# Designing a minibinder against a helical face of DivIVA

The target is the cell division protein DivIVA from Brevibacillus, and the sequence used here may be only one domain of it. Both the structures and the outcomes below are computed, not measured, so whether any of these designs really binds is unknown.

Target sequence: MSKKYFTPEEANELLPYVRAELSFMQEAKRTFYKLYQQREEVKKLLPVDESELFAVECRLEFMELEAKARITRLLEKGVQVKDVDIGLFDFPAMINGEEVLLCWREGESEITHYHGLHEGFQGRKKLE

The binder is a 64-residue minibinder.

Starting design: MDFYFPFEKIISFGANGQYERAKDLIEEYKEEFEKDDGEDDDEYAFMIRVLDRALEIIEKYENR

Computed backbone of the complex, before any changes:
Amino acid sequence: MSKKYFTPEEANELLPYVRAELSFMQEAKRTFYKLYQQREEVKKLLPVDESELFAVECRLEFMELEAKARITRLLEKGVQVKDVDIGLFDFPAMINGEEVLLCWREGESEITHYHGLHEGFQGRKKLE
Amino acid sequence: MDFYFPFEKIISFGANGQYERAKDLIEEYKEEFEKDDGEDDDEYAFMIRVLDRALEIIEKYENR
């Protein structure tokens, strides 16, 4: 897989896609939890409701496969997923000949910060 | 792809114990995807993996 370096403009153009993928990931996490709980409740029935168990197991498997496929496609675009719960994403970039990471967090209208490869969100600086 | 997408028919047949109908529908979808030259290889491979996994689940329940 080729390494991609983003300009701030390129990364900002991709944000609608990244936002959609984040929304999916967060909803998939909630749905997985609900389906897992449903599966455990069905297993306690006497007798077990085989129809419901089959449906829940299928939905869990399909959700896992879709989530894996979508994460793979996001990584193939060069985006680094840092934290789904708080919505933290990094975009490899070159600034003044140095490799850095453009940093976006959910709630920010555009990418305005970056940090070094070995720094995290706490060490980020404003783009200028 | 939405995780509640068009495989709900397969789930419904399997949940009702209609395993042969579920398997027939899986094969129908596989044939339809093989004929659709508008899909790229990655999407085709993903859809085939989903259908194969569905078949595995159906066979597990059919043989229990």

The starting design lies against a helical surface of the target between Glu50 and Glu76. That surface mixes greasy residues (Leu53, Phe54, Ala55, Phe62, Leu65, Ala69) with many charged ones (Glu57, Arg59, Glu61, Glu66, Arg73, Glu76).

Two binder helices do most of the work. On helix 1, Ile11 packs against Ala55, Cys58 and Phe62 of the target, Glu8 forms a salt bridge with Arg59, and the backbone of Ala15 hydrogen-bonds to Ser51. On helix 3, Phe46, Val50, Ala54, Ile57, Ile58 and Tyr61 form a largely greasy stripe, and Arg53 pairs with the target's Glu61. At the end of the chain, Arg64 pairs with Glu50. One spot looks awkward: the binder's Asp42 sits near Glu76, a residue of like charge.

Each design below is compared with the current lead, which at first is this starting design.

## D2M

The binding outlook for D2M is likely neutral, so the lead stays as it is. Asp2, in the binder's leading loop, only grazes the target's Glu66, and Met2 does the same. A greasier side chain probably changes little where there is so little contact to improve.

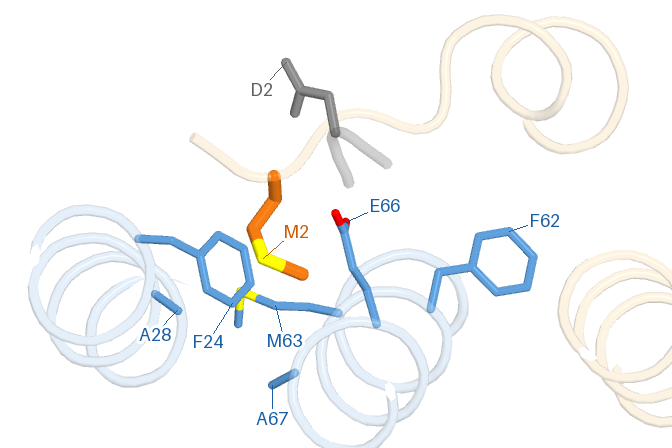
Close-up of D2M, with the old side chain in gray, the new one in orange and target residues including Phe62, Met63 and Glu66 in blue. Here and below, any dashes link polar atoms that lie close in one sampled model; the description keeps to bonds found in a majority of the models.

## V50A

The predicted call on V50A is that it does nothing to binding, and the lead is kept. Val50 on helix 3 packs against the target's Phe62; the smaller Ala50 only skims Phe62 and Leu65. Elsewhere, the binder's Phe3 picks up Phe24, which may help offset the lost bulk.

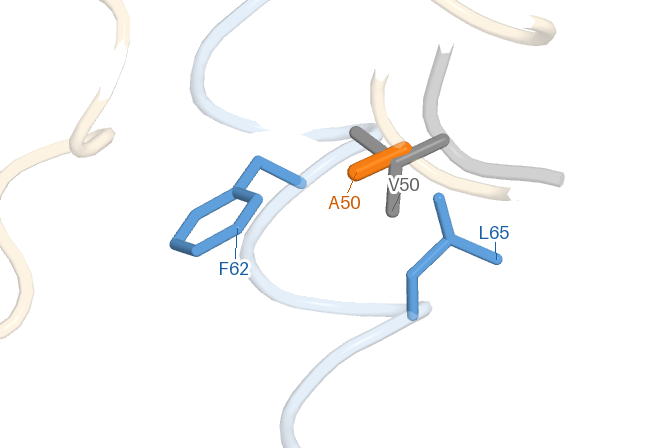
Close-up of V50A beside Phe62 and Leu65 of the target.

## I11M

Set against the current lead, I11M is predicted to match it, and it is not carried forward. Ile11 touches Ala55, Cys58 and Phe62 of the target, while Met11 keeps only Cys58. The Glu8 salt bridge and the Ala15 backbone hydrogen bond also disappear. The contacts don't explain why so many losses carry no predicted cost.

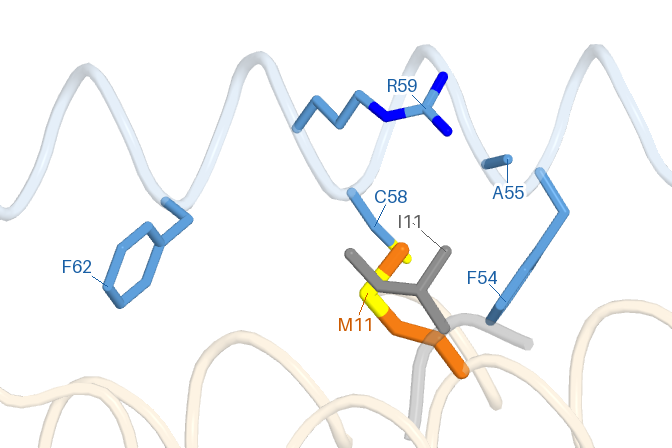
Close-up of I11M among Ala55, Cys58, Arg59 and Phe62 of the target.

## A54G

A54G is predicted to leave the binder unchanged, and the lead stands. Ala54, midway along helix 3, rests on the target's Phe62, and Gly54 makes only a faint contact there. One methyl group is a small thing to lose, which may be why the prediction hardly moves.

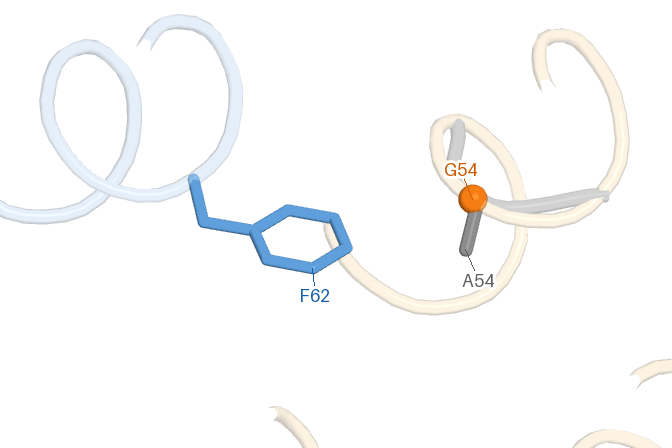
Close-up of A54G next to the target's Phe62.

## F3A, E8A and F46E

Taken together, F3A, E8A and F46E are a predicted setback, and none is kept. In the lead, Phe3 packs on the target's Met63, Glu8 pairs with Arg59, and Phe46 covers Leu65, Glu66 and Ala69. With all three replaced, the model no longer places these side chains with confidence. Putting a negative charge at position 46, near Glu66, is a plausible contributor, but the set can't show which replacement matters.

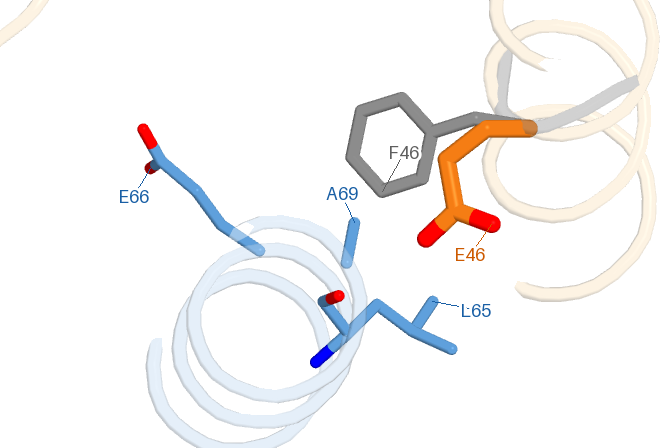
Close-up of F46E, laid onto the earlier design's pose, near Leu65, Glu66 and Ala69 of the target.

## E8Y

Binding of the target after E8Y is predicted to remain comparable, so the lead doesn't change. Glu8 on helix 1 forms a salt bridge with the target's Arg59, whereas Tyr8 finds no lasting partner. The inference is that this surface salt bridge contributes little to the predicted binding.

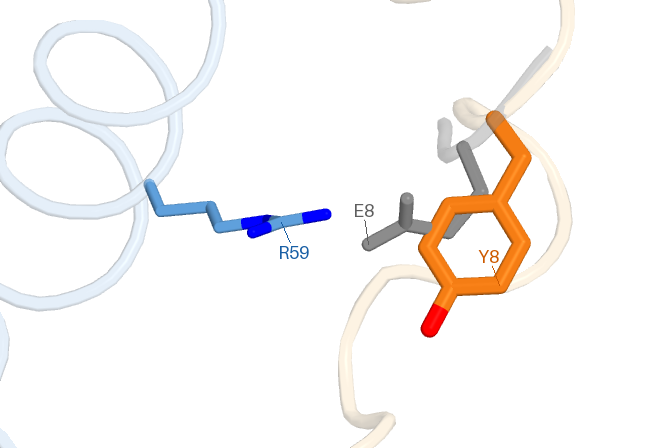
Close-up of E8Y near the target's Arg59.

## Y4D

The outlook for Y4D is likely neutral, and the replacement is left behind. Tyr4 sits in the leading loop without a steady contact to the target, and Asp4 has none either. With no interface role to gain or lose, a flat prediction is unsurprising.

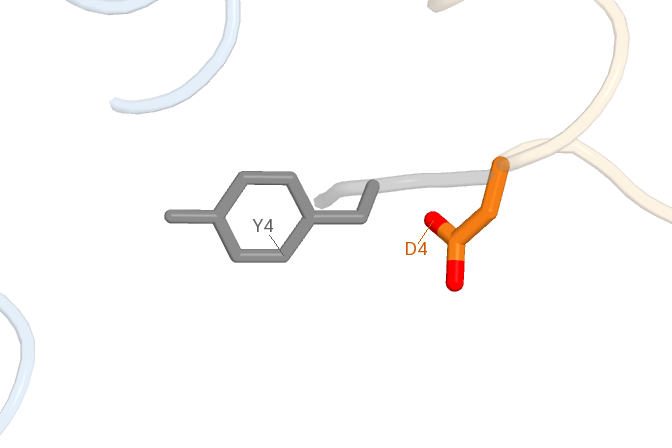
Close-up of Y4D, with the old binder laid onto the new pose and no target residue close enough to be drawn.

## Y61L

Y61L is predicted to reduce binding, so Tyr61 stays. Near the end of helix 3, Tyr61 packs on the target's Phe54 and hydrogen-bonds to Glu57. Leu61 is greasy but has no polar group to offer Glu57, and the model no longer settles on a confident placement. Losing both the aromatic ring and the hydroxyl is the likely reason.

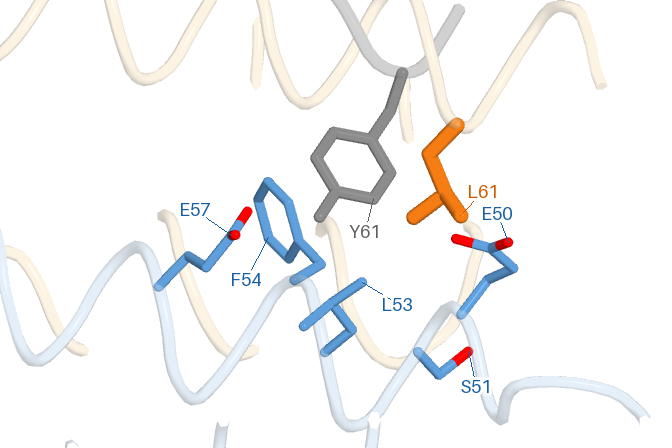
Close-up of Y61L, with Leu53, Phe54 and Glu57 among the target residues shown.

## F46V

Measured against the current lead, F46V is predicted to match it, and the lead is retained. Phe46 on helix 3 lies over the target's Leu65, Glu66 and Ala69. Val46 is smaller and its placement is uncertain, so the contacts don't explain the level result. It may be that a greasy side chain is enough here.

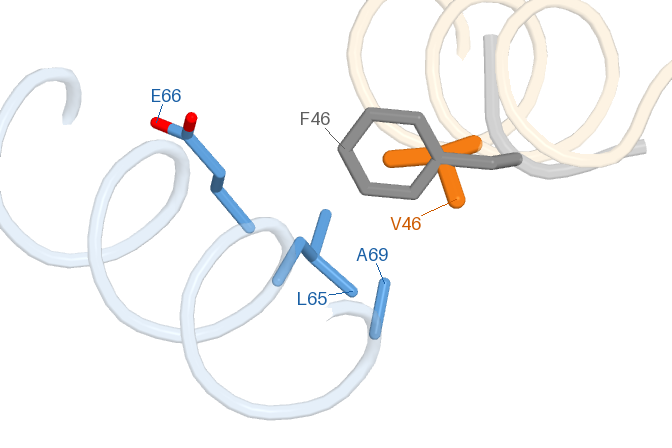
Close-up of F46V beside Leu65, Glu66 and Ala69 of the target.

## A15D

A15D is predicted to make a poorer binder, and it is dropped. Ala15 on helix 1 sits snugly on the target's Ser51, and its backbone hydrogen-bonds to that residue. Asp15 is bulkier and charged, and the model loses confidence in the pose. Close quarters probably leave little room for the extra size and charge.

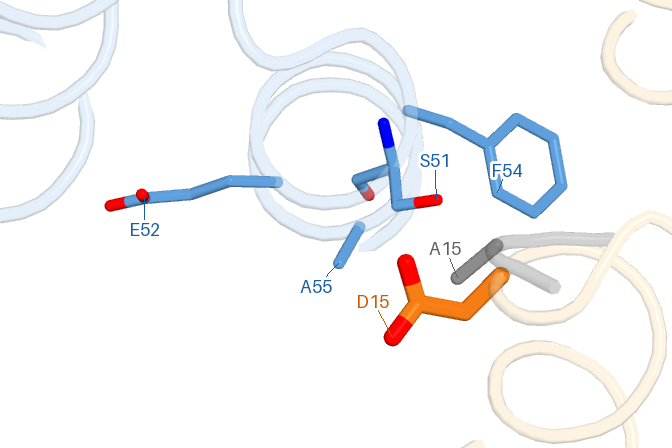
Close-up of A15D near Ser51, Glu52, Phe54 and Ala55 of the target.

## D2T

In summary, D2T is a predicted neutral change, and the lead is untouched. Asp2's light brush with the target's Glu66 vanishes with Thr2. As with D2M, this end of the loop seems too loosely engaged for its chemistry to count for much.

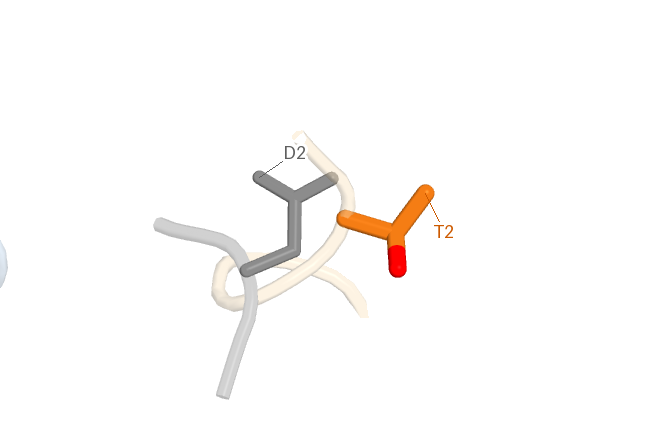
Close-up of D2T, with the old binder laid onto the new pose and no target residue close enough to be drawn.

## I10Y

Binding after I10Y is predicted to be greatly improved, and this design becomes the current lead. Ile10 on helix 1 merely grazes the target's Phe54. Tyr10 packs against Phe54, Cys58 and Phe62 together. A broad aromatic ring likely suits this patch, which itself holds two phenylalanines.

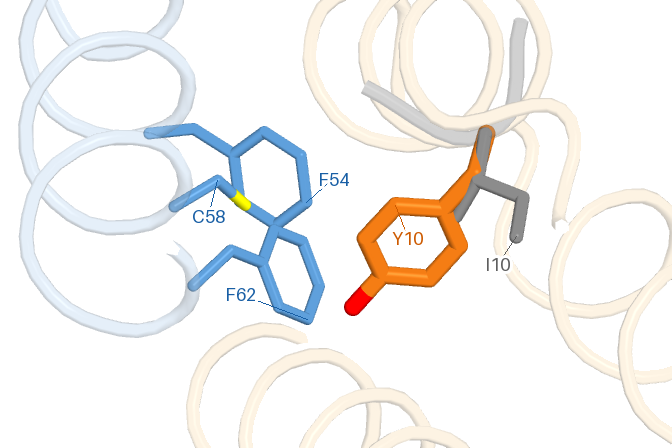
Close-up of I10Y against Phe54, Cys58 and Phe62 of the target.

## D42L

The outlook for D42L is likely positive, and it joins I10Y in the current lead. Asp42, at the start of helix 3, sits near the like-charged Glu76 of the target. Leu42 removes that clash of charges and packs on Thr72, Arg73 and Glu76. The binder's Asp40 also gains a salt bridge with Arg73. Relief from repulsion plus new greasy contact is a reasonable explanation.

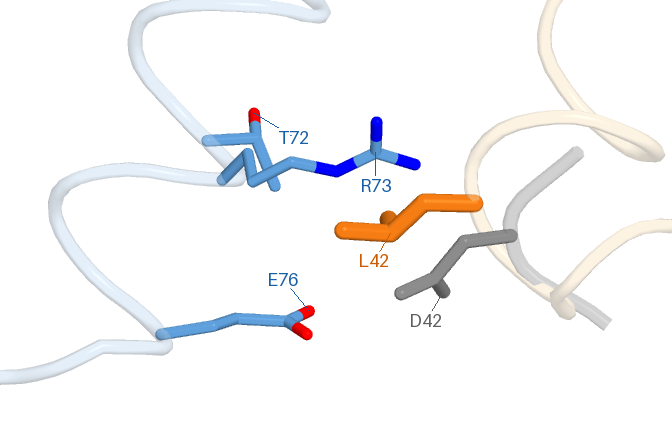
Close-up of D42L beside Thr72, Arg73 and Glu76 of the target.

## Y10T

Y10T is predicted to weaken binding severely, so Tyr10 remains. Tyr10 spans Phe54, Cys58 and Phe62 of the target; Thr10 is small, has no ring, and leaves the model without a confident pose. The loss of aromatic surface is the likely cause.

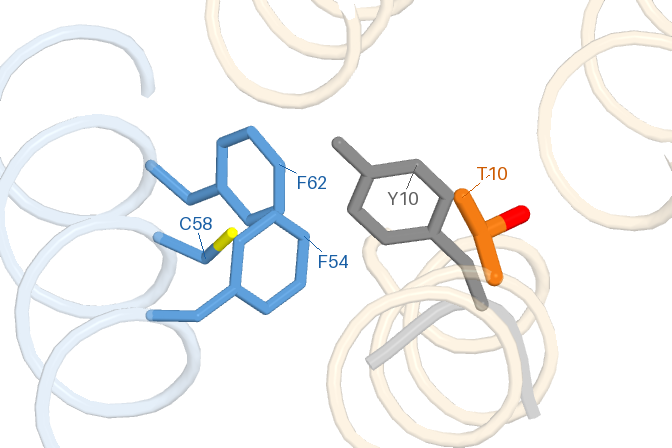
Close-up of Y10T near Phe54, Cys58 and Phe62 of the target.

## G14A

Relative to the current lead, G14A is predicted to fall far behind, and Gly14 is kept. Gly14 on helix 1 only lightly touches the target's Phe54, yet Ala14 costs the model its confident pose. The added methyl group may have no room in a tight spot, though the old contact alone would not suggest so large an effect.

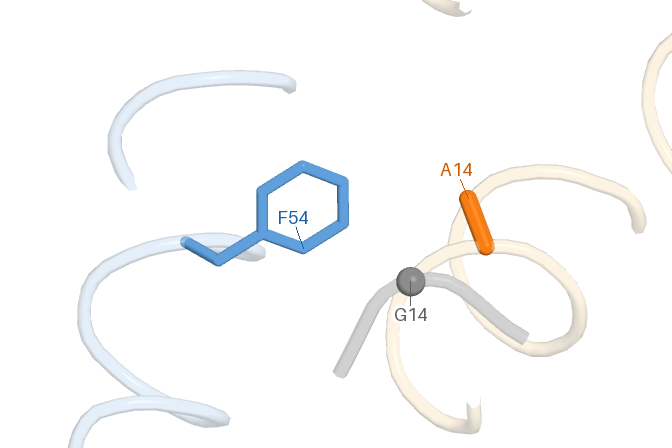
Close-up of G14A next to the target's Phe54.

## F3I, F7M and D40N

F3I, F7M and D40N together are predicted to leave a better binder, and all three enter the current lead. Residue 3 has no steady target contact before or after. Met7 still packs on the target's Phe62, as Phe7 did. Asn40 gives up the salt bridge with Arg73. Meanwhile Ile11 regains Phe62 and Tyr61 reaches Leu53. Those gains may account for the improvement, but the credit can't be divided among the three.

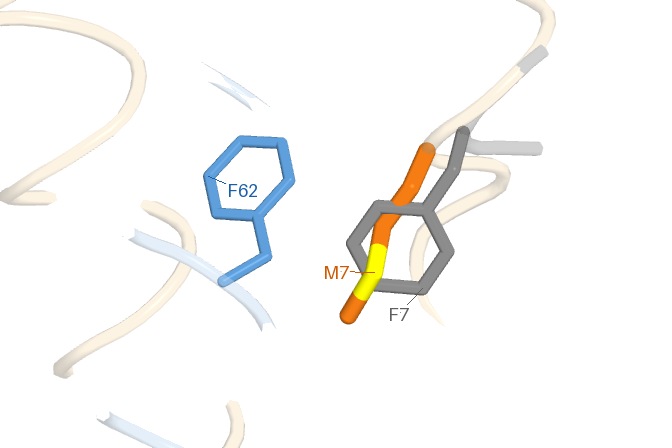
Close-up of F7M against the target's Phe62.

## Y10F, E43N and F46Y

The combination of Y10F, E43N and F46Y is a predicted neutral change, and none of the three is adopted. Phe10 keeps Tyr10's contacts with Phe54, Cys58 and Phe62 of the target, and Tyr46 keeps Phe46's with Leu65, Glu66 and Ala69. Asn43 swaps a salt bridge with Arg73 for a hydrogen bond. Similar shapes in similar places probably explain the level result.

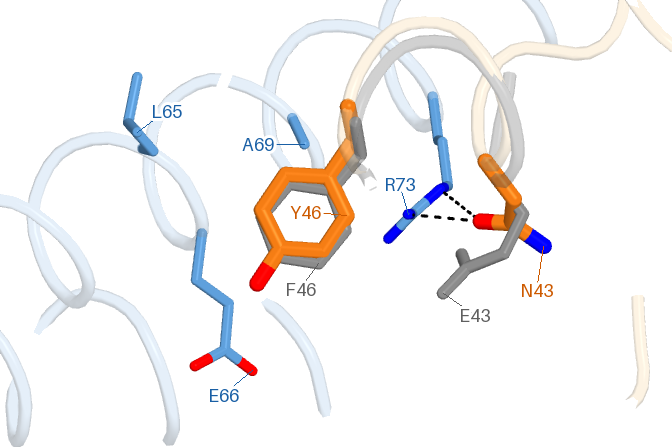
Close-up of F46Y and E43N, with Leu65, Glu66, Ala69 and Arg73 of the target.

## M7S, F46K and R64I

With M7S, F46K and R64I in place, binding is predicted to deteriorate sharply, and the lead is unchanged. Met7 packs on the target's Phe62, Phe46 covers Leu65, Glu66 and Ala69, and Arg64 pairs with Glu50. None of the new side chains is confidently placed. Two greasy contacts and one charge pair are given up at once, so the blame stays shared.

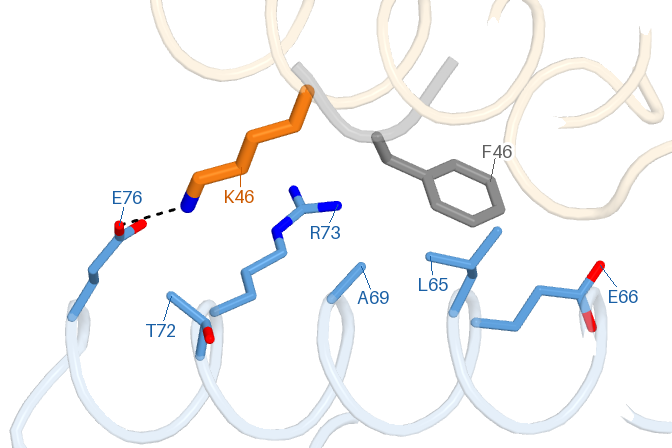
Close-up of F46K near Leu65, Glu66, Ala69 and Arg73 of the target.

## The overall best design

The overall best is the lead carrying F3I, F7M, I10Y, D40N and D42L, predicted to be far stronger than the starting design.

Final design: MDIYFPMEKYISFGANGQYERAKDLIEEYKEEFEKDDGENDLEYAFMIRVLDRALEIIEKYENR

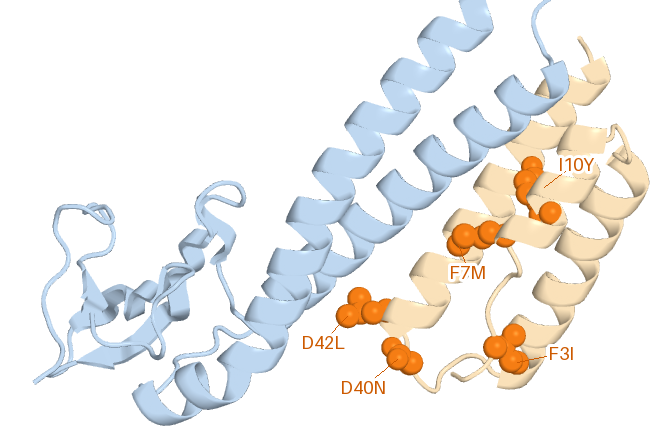
The whole final complex, with the target in pale blue, the binder in pale orange and the side chains that differ from the start as orange spheres.

## What this target wants from a binder

The predictions favor a broad aromatic side chain at binder position 10, over the target's Phe54, Cys58 and Phe62. Tyrosine far outranks isoleucine and threonine there, and phenylalanine keeps the same contacts in a combined design that holds level.

Next to it, the helix should stay slim. Glycine at 14 and alanine at 15 are favored, and even a methyl group added at 14 is predicted to be costly.

At the start of helix 3, position 42 favors a greasy side chain over an acidic one, since the target's Glu76 is close by. At its far end, Tyr61 is worth keeping for its ring on Phe54 and its hydrogen bond to Glu57.

Position 46 appears to want something uncharged and greasy or aromatic, facing Leu65 and Ala69. Valine and tyrosine hold level there, while glutamate and lysine appear only in sets that do worse, so the warning against charge is tentative. Keeping Met7 and Arg64 is sensible for the same reason, without proof that either matters alone.

Other positions look forgiving. Trimming Val50 or Ala54, changing Ile11 to methionine, or losing the Glu8 salt bridge makes no predicted difference, and neither do the single changes at loop positions 2 and 4. The predictions therefore favor putting effort into the aromatic patch and the charge match near Glu76 before polishing the loop.